# A nanobody against glutaredoxin 3

The starting design is a nanobody that rests all three CDR loops on a largely helical face of plant glutaredoxin 3.

Target: MAASYARLTAAALVLIALAPTFLQSSVSASSVGKFVDETINSHKIVIFSKTYCPYCKRAKGFFKQLNQVPHVVELDERDDGAKIQDVLINIVGRRTVPQVFVNAQHLGGSDDVAASYESGHLHRLLGIKSEGHDDL

Starting nanobody: EVQLVESGGGLVQPGGSLRLSCTASGMIRYVQAMGWYRQAPGNQRELAATIKVNGSTNYADSVKGRFTISRDKNTVYLQMNSLKPEDTAVYYCHLGTRTLRGDEIDYWGQGTQVTVSS

Here is the predicted structure of the unmutated complex.
């Protein structure tokens, strides 16, 4: 019976649940998941990227056109890059690059940035006037 | 604990307008979408409108052109114009999220009644 919280032992011991409820996961593991979560929440614009990726360069270009300087994490330059991609599939359902976050919310990949730029949505997220479709 | 608080429902005449709003509070991470579902008496809950984080929207055919969904941070709005008696329902706010472990979690408001008098 057991339930639920029996921590240890004995048969129940083993099943126990857990606590923390749940697991670990870890989130990817703990330290990598924590890094990703903290990075997303510490910067206005975050791009998870690879240096050689044309879609990543395209996404960066839209921010450059808006005079914004994103915080870029280049996964191909890090030993934990693949683990970071595993966290990305957990939190947004995709492990491809680029993945772009603005104000800690997932905007998407390169096509999503482009669509948001063309529609003025990106300007609104950043708190700037939309120049792409109107006067300055 | 995540909570969704809706407002803006009420009684309105056919052809009228209402604006619903819903604010999500609490520890919210990795929002995927917010939206509005509705349930008329005797019917199943159905989608009215949803908006993803990237700004893309989806509407039920029955409300296209009359309803507009928008979102500002953790608040979602539904502007309902040209209301018809068929729009009478309880409207529920929805928030869809993912966790660091990849779980998909849905949160629901308590509902706000919209009544369009016939």
């Amino acid at each position: 019976m057991a339930a639920s919280y029996a921590r240890l032992t004995a048969a129940a011991l083993v099943l126990i649940a857990l606590a923390p409820t749940f697991l670990q996961s870890s989130v990817s593991a703990s330290s990598v998941g924590k890094f990703v979560d903290e990075t997303i929440n510490s910067h206005k614009i975050v791009i998870f990227s690879k240096t050689y990726c044309p879609y990543c360069k395209r996404a960066k270009g839209f921010f450059k056109q808006l005079n914004q300087v994103p915080h870029v994490v280049e996964l191909d330059e890090r030993d934990d890059g693949a683990k970071i991609q595993d966290v990305l599939i957990n939190i947004v359902g995709r492990r491809t690059v680029p993945q772009v976050f603005v104000n800690a919310q997932h905007l998407g990949g390169s096509d999503d940035v482009a669509a948001s730029y063309e529609s003025g949505h990106l300007h609104r997220l950043l708190g700037i006037k939309s120049e792409g479709h109107d006067d300055l | 604990e995540v909570q969704l608080v809706e407002s803006g429902g009420g009684l309105v005449q056919p052809g009228g307008s209402l604006r619903l709003s819903c604010t999500a509070s609490g520890m919210i991470r990795y929002v995927q979408a917010m939206g509005w579902y509705r349930q008329a008496p005797g019917n199943q809950r159905e989608l009215a409108a949803t908006i993803k984080v990237n700004g893309s929207t989806n509407y039920a055919d029955s409300v296209k052109g009359r309803f507009t969904i928008s979102r500002d941070k953790n608040t979602v709005y539904l502007q309902m114009n040209s209301l018809k008696p068929e729009d009478t329902a309880v409207y529920y706010c929805h928030l869809g999220t993912r966790t660091l472990r990849g779980d998909e979690i849905d949160y629901w408001g308590q509902g706000t009644q919209v009544t369009v008098s016939s």

All structures and binding outcomes here are computed predictions, not measurements. Numbering is sequential along each chain.

In CDR1, Arg29 and Tyr30 engage target Asp37, while Gln32 hydrogen-bonds to the target's Ile91 backbone. CDR3's Arg98 and Leu100 hold target Asn90 and Ile91. CDR2's Val53 lies against target His106, and framework Arg71 and Asn74 reach target Gln105.

## Asn54Ser and Arg101Glu

Together, Asn54Ser and Arg101Glu are predicted to favor binding strongly, making this variant the current lead. Ser54 only grazes the target, and Glu101 gives up arginine's hydrogen bond to target Phe22. The benefit may be indirect, since binder Val53 gains a backbone hydrogen bond to target His121.

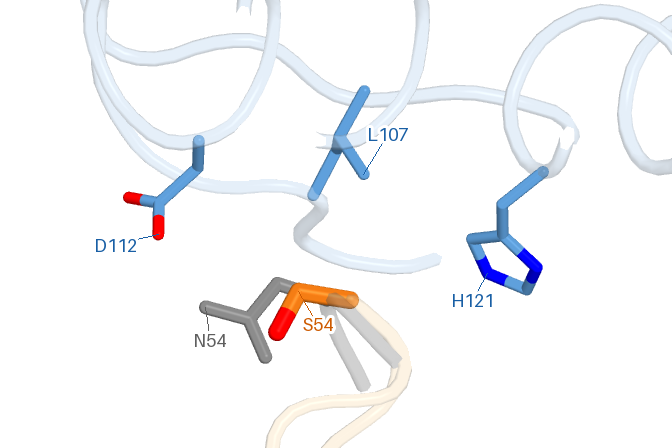
Asn54Ser, old side chain gray and new orange, with target Leu107, Asp112 and His121 in blue. Each close-up shows one of several predicted models, with close polar atoms joined by dashes; the discussion ignores those that don't recur across predictions.

## Leu100Gly and Glu101Pro

Against the current lead, the Leu100Gly, Glu101Pro variant is predicted to bind far worse and is dropped. It has no reliable placement. Glycine removes the side chain covering target Gly33, Asp37 and Ile91, and proline may distort the loop.

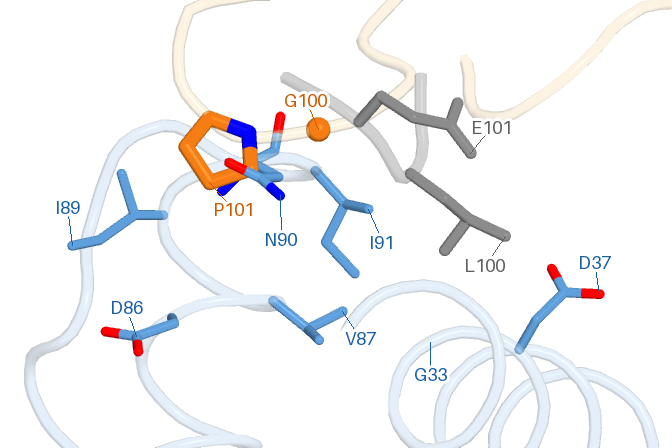
Leu100Gly and Glu101Pro overlaid on the earlier pose, with target Asp37, Asn90 and Ile91.

## Arg29Tyr and Val53Ala

The model suggests that Arg29Tyr with Val53Ala leaves affinity much lower, so the lead stands. The pose is uncertain, but tyrosine cannot reproduce the salt bridge to target Asp37, and alanine offers target Gln105 and His106 less surface.

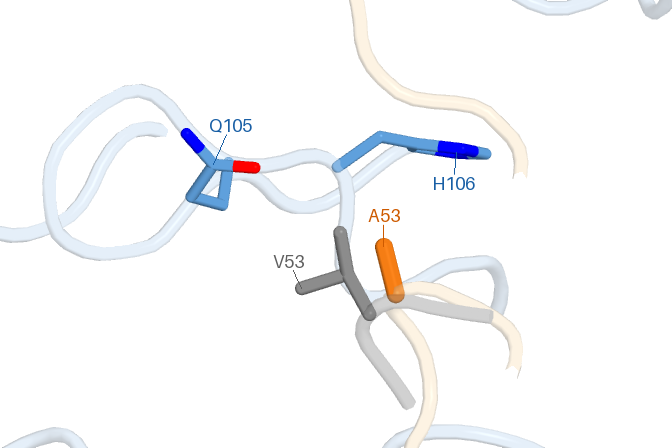
Val53Ala with target Gln105 and His106.

## Tyr30Leu and Arg98Lys

Tyr30Leu and Arg98Lys jointly appear to disfavor modelled binding heavily, and neither is kept. No convincing complex emerges. Leucine lacks a hydroxyl for target Asp37, and lysine may poorly mimic arginine's hydrogen bonding to the target's Asn90 backbone.

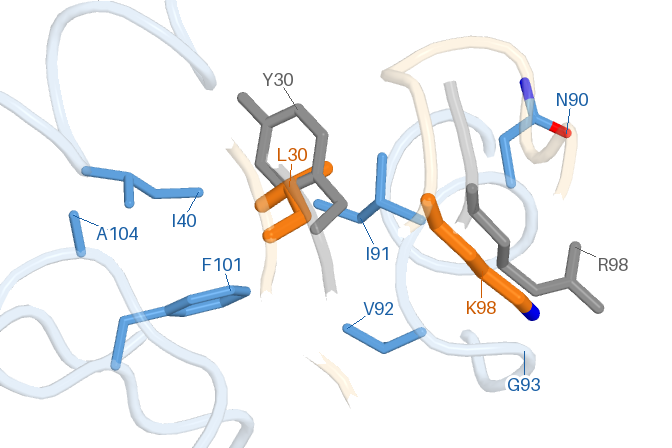
Tyr30Leu and Arg98Lys with target Ile40, Asn90, Ile91 and Val92.

## Ser54Thr and Leu100Ile

The Ser54Thr, Leu100Ile variant has far worse predicted binding and is set aside. Ile100 keeps leucine's contacts and adds target Val87. However, the nanobody shifts and its Val53 loses target Gln105, His106 and His121, which plausibly outweighs that gain.

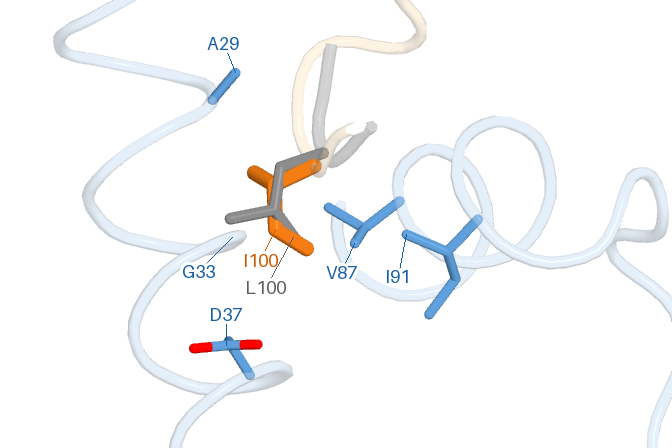
Leu100Ile with target Gly33, Asp37, Val87 and Ile91.

## Arg29Pro and Thr99Ile

Arg29Pro with Thr99Ile leaves computed affinity much lower, and the lead is unchanged. The placement is unreliable. Thr99 only skims the target, so losing Arg29's polar links to target Asp37 and Asn41 seems the likelier cause.

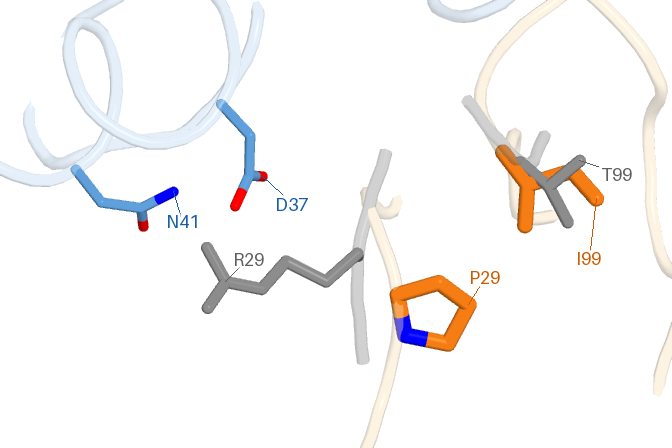
Arg29Pro and Thr99Ile overlaid on the earlier pose, with target Asp37 and Asn41.

## Arg98Asn and Leu100Pro

Together, Arg98Asn and Leu100Pro are predicted to weaken binding greatly and are discarded. No clear pose results. Both original residues hydrogen-bond to target Asn90; asparagine may be too short to do so, and proline has no backbone NH to donate.

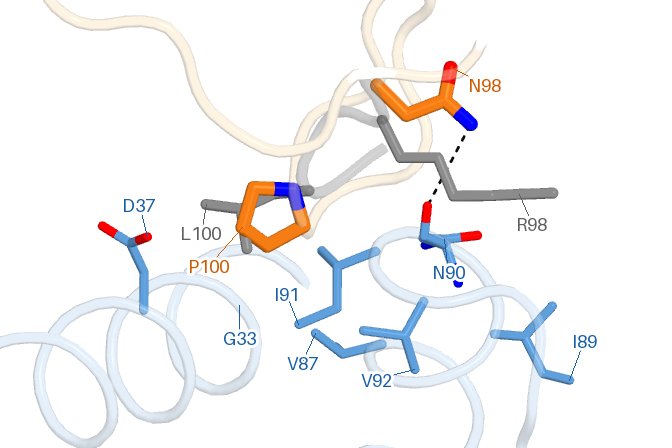
Arg98Asn and Leu100Pro with target Asp37, Asn90 and Ile91.

## Gln32Arg and Gly102Ile

The Gln32Arg, Gly102Ile variant is expected to bind far worse than the lead, which stays. Without a trustworthy pose, the cause is unclear. Arginine may forfeit glutamine's hydrogen bond to target Ile91, or isoleucine may crowd target Asn90.

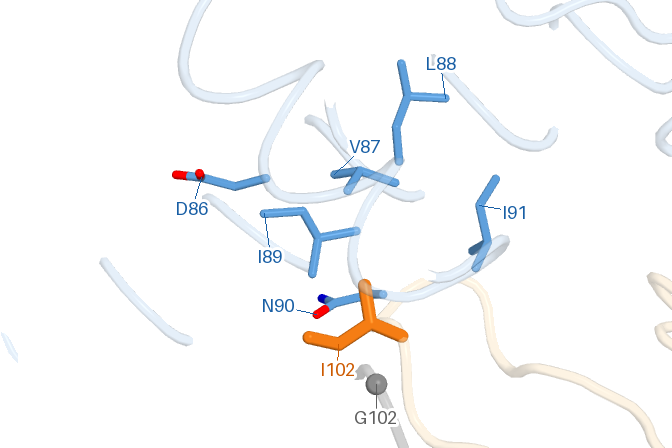
Gly102Ile overlaid on the earlier pose, with target Asp86 through Ile91.

## Gln32Met and Ser54Val

The model suggests that Gln32Met with Ser54Val raises affinity, and both carry forward. In a shifted pose, Met32 trades the hydrogen bond for nonpolar contact with target Val92. Val54 settles against target His106, Leu107, Gly108 and Asp112. This packing may offset binder Val53's lost bond to target His121.

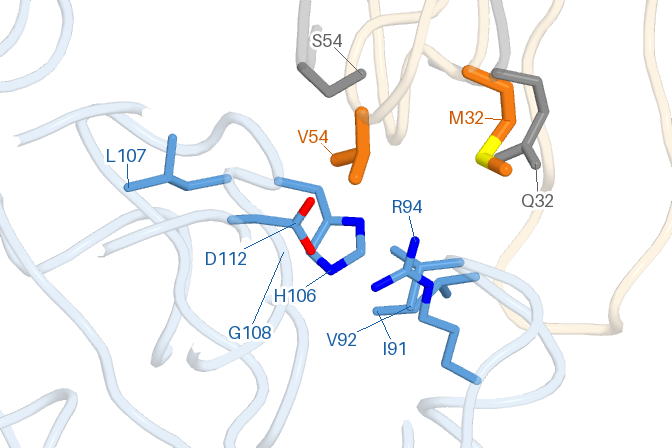
Gln32Met and Ser54Val with target Val92, His106 and Leu107, the old binder overlaid on the new pose.

## Met32Gln and Val53Pro

As a pair, Met32Gln and Val53Pro strongly disfavor predicted binding and are not retained. Hydrogen bonds to target Ile91 and His121 return, but binder positions 53 and 54 both lose target His106, perhaps because proline reshapes CDR2.

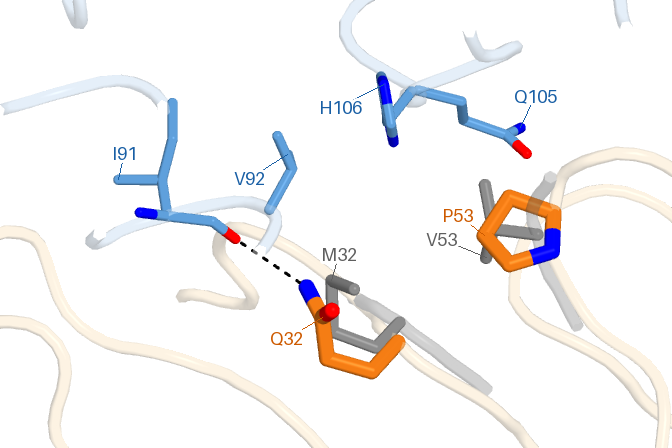
Met32Gln and Val53Pro with target Ile91 and His106, the old binder overlaid on the new pose.

## Arg98Asn and Glu101Ile

The Arg98Asn, Glu101Ile variant is predicted to bind far worse and goes no further. Its pose is unresolved. Asparagine probably cannot match arginine's reach to the backbone of target Ile89 and Asn90, though Ile101 may contribute.

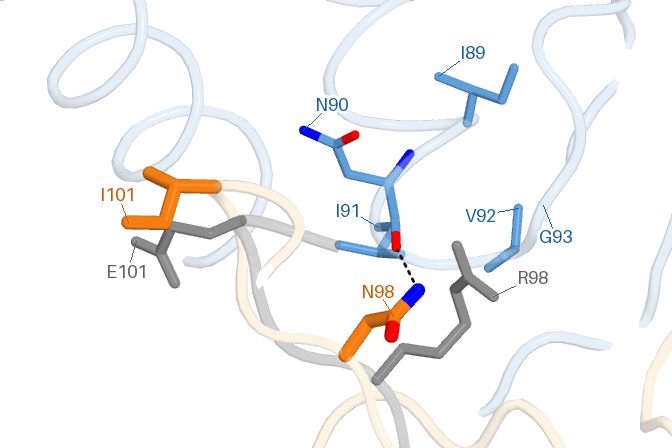
Arg98Asn and Glu101Ile with target Ile89 through Gly93.

## Val53Phe and Val54Ser

Val53Phe with Val54Ser leaves modelled affinity higher, giving a new lead. Where Val53 met only target His106, Phe53 also covers target Val102, Gln105, Leu107 and Leu125, and regains the backbone bond to His121. The ring seems to suit this largely hydrophobic patch, while Ser54 keeps only target Leu107.

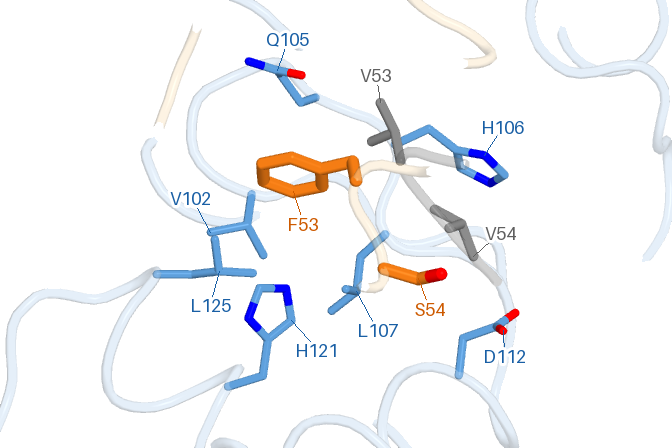
Val53Phe and Val54Ser with target Val102, Leu107 and Leu125, the old binder overlaid on the new pose.

## Phe53Val and Gly102Ser

Together, Phe53Val and Gly102Ser sharply reduce predicted binding, so the lead holds. No dependable pose remains. Losing the ring probably hurts, but earlier leads managed with Val53, so replacing Gly102 may matter too.

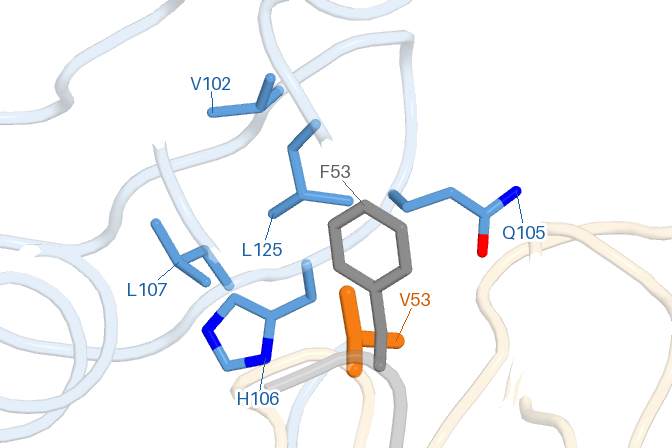
Phe53Val with target Val102, His106, Leu107 and Leu125.

## Ile28Val and Thr99Ser

The Ile28Val, Thr99Ser variant is predicted to bind about as well as the lead and is not adopted. Neither residue at binder position 28 steadily touches the target, and Ser99, like threonine, merely brushes target Asn90 and Ile91.

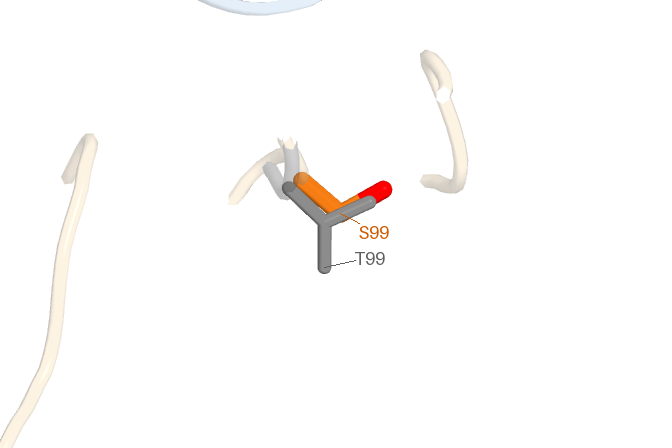
Thr99Ser, with no target residue close enough to draw.

## Tyr30Arg, Ser54Arg and Arg98Val

Tyr30Arg, Ser54Arg and Arg98Val leave computed affinity much lower and are dropped. The complex is poorly defined. The new charges may sit badly near target Ile91 and Leu107, and valine cannot replace Arg98's side-chain hydrogen bonds.

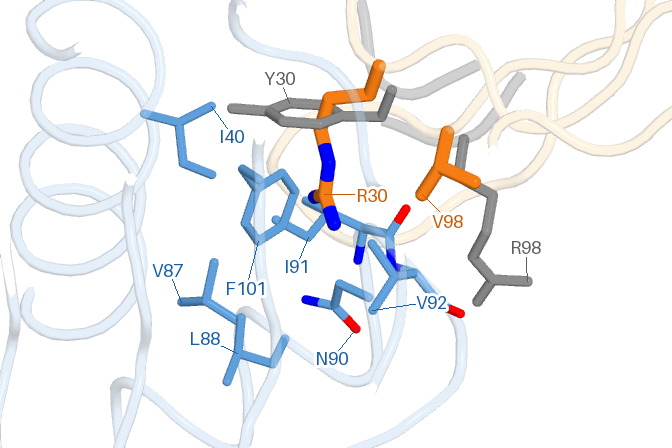
Tyr30Arg and Arg98Val overlaid on the earlier pose, with target Ile40, Asn90 and Ile91.

## Tyr30His and Gly55Ser

Combined, Tyr30His and Gly55Ser are predicted to disfavor binding strongly, and neither is kept. His30 still hydrogen-bonds to target Asp37 but loses packing there and on target Ile40, while Ser55 remains peripheral. The nanobody shifts, and its Leu100 leaves target Ile91, suggesting that the hydrogen bond alone is insufficient.

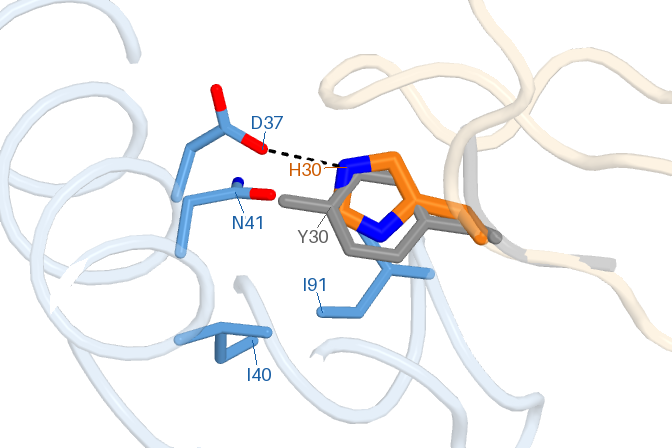
Tyr30His with target Asp37, Ile40, Asn41 and Ile91.

## Ile28Val, Met32Gln and Gly55Leu

The Ile28Val, Met32Gln, Gly55Leu variant has better predicted binding and becomes the current lead. Leu55 leans on target His121, which glycine hardly reached, and Gln32 again bonds to the target's Ile91 backbone. Either could help, whereas Val28 makes no steady contact. The pose shifts, costing contacts that include binder Arg71's bond to target Gln105.

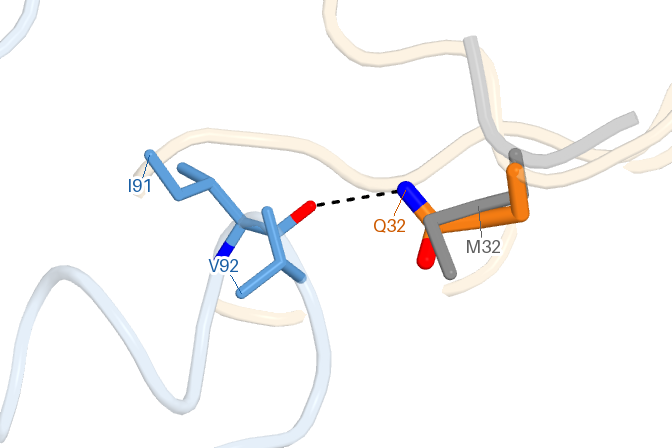
Met32Gln with target Ile91 and Val92.

## Arg98Gly and Thr99Lys

The model suggests that Arg98Gly with Thr99Lys leaves affinity much lower, so the lead stays. Lys99 gains a backbone hydrogen bond with target Asn90, but this and other new contacts apparently cannot replace arginine's grip on target Ile89 through Val92.

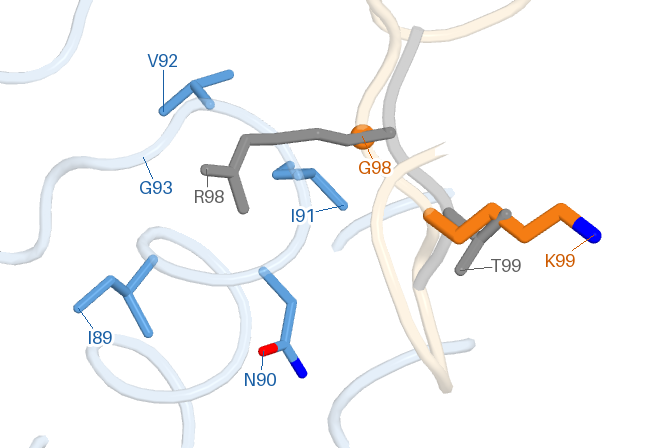
Arg98Gly and Thr99Lys with target Ile89 through Gly93.

## What this target wants

The best design overall carries Ile28Val, Val53Phe, Asn54Ser, Gly55Leu and Arg101Glu. It is predicted to bind far better than the start, with a confidently modelled interface.

Final nanobody: EVQLVESGGGLVQPGGSLRLSCTASGMVRYVQAMGWYRQAPGNQRELAATIKFSLSTNYADSVKGRFTISRDKNTVYLQMNSLKPEDTAVYYCHLGTRTLEGDEIDYWGQGTQVTVSS

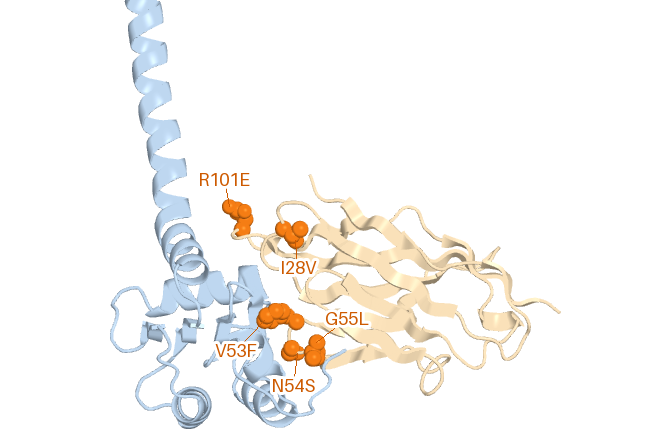
The final complex, target pale blue and binder pale orange, with side chains changed from the start as orange spheres.

On the target's helices, the predictions favor binder Arg29 for charge pairing with target Asp37, Tyr30 for its hydroxyl and ring, and Arg98 and Leu100 for hydrogen bonding and packing around target Asn90 and Ile91. In CDR2, they favor an aromatic residue at 53 against target Leu107 and Leu125, a small one at 54, and leucine at 55 against target His121. Binder position 32 accepts glutamine or methionine, while 28 and 99 tolerate conservative changes.

The predictions argue against replacing the four helix-facing anchors, putting proline in these loops, or giving binder Gly102 a side chain. Because substitutions always came in combination, each single-position preference remains an inference.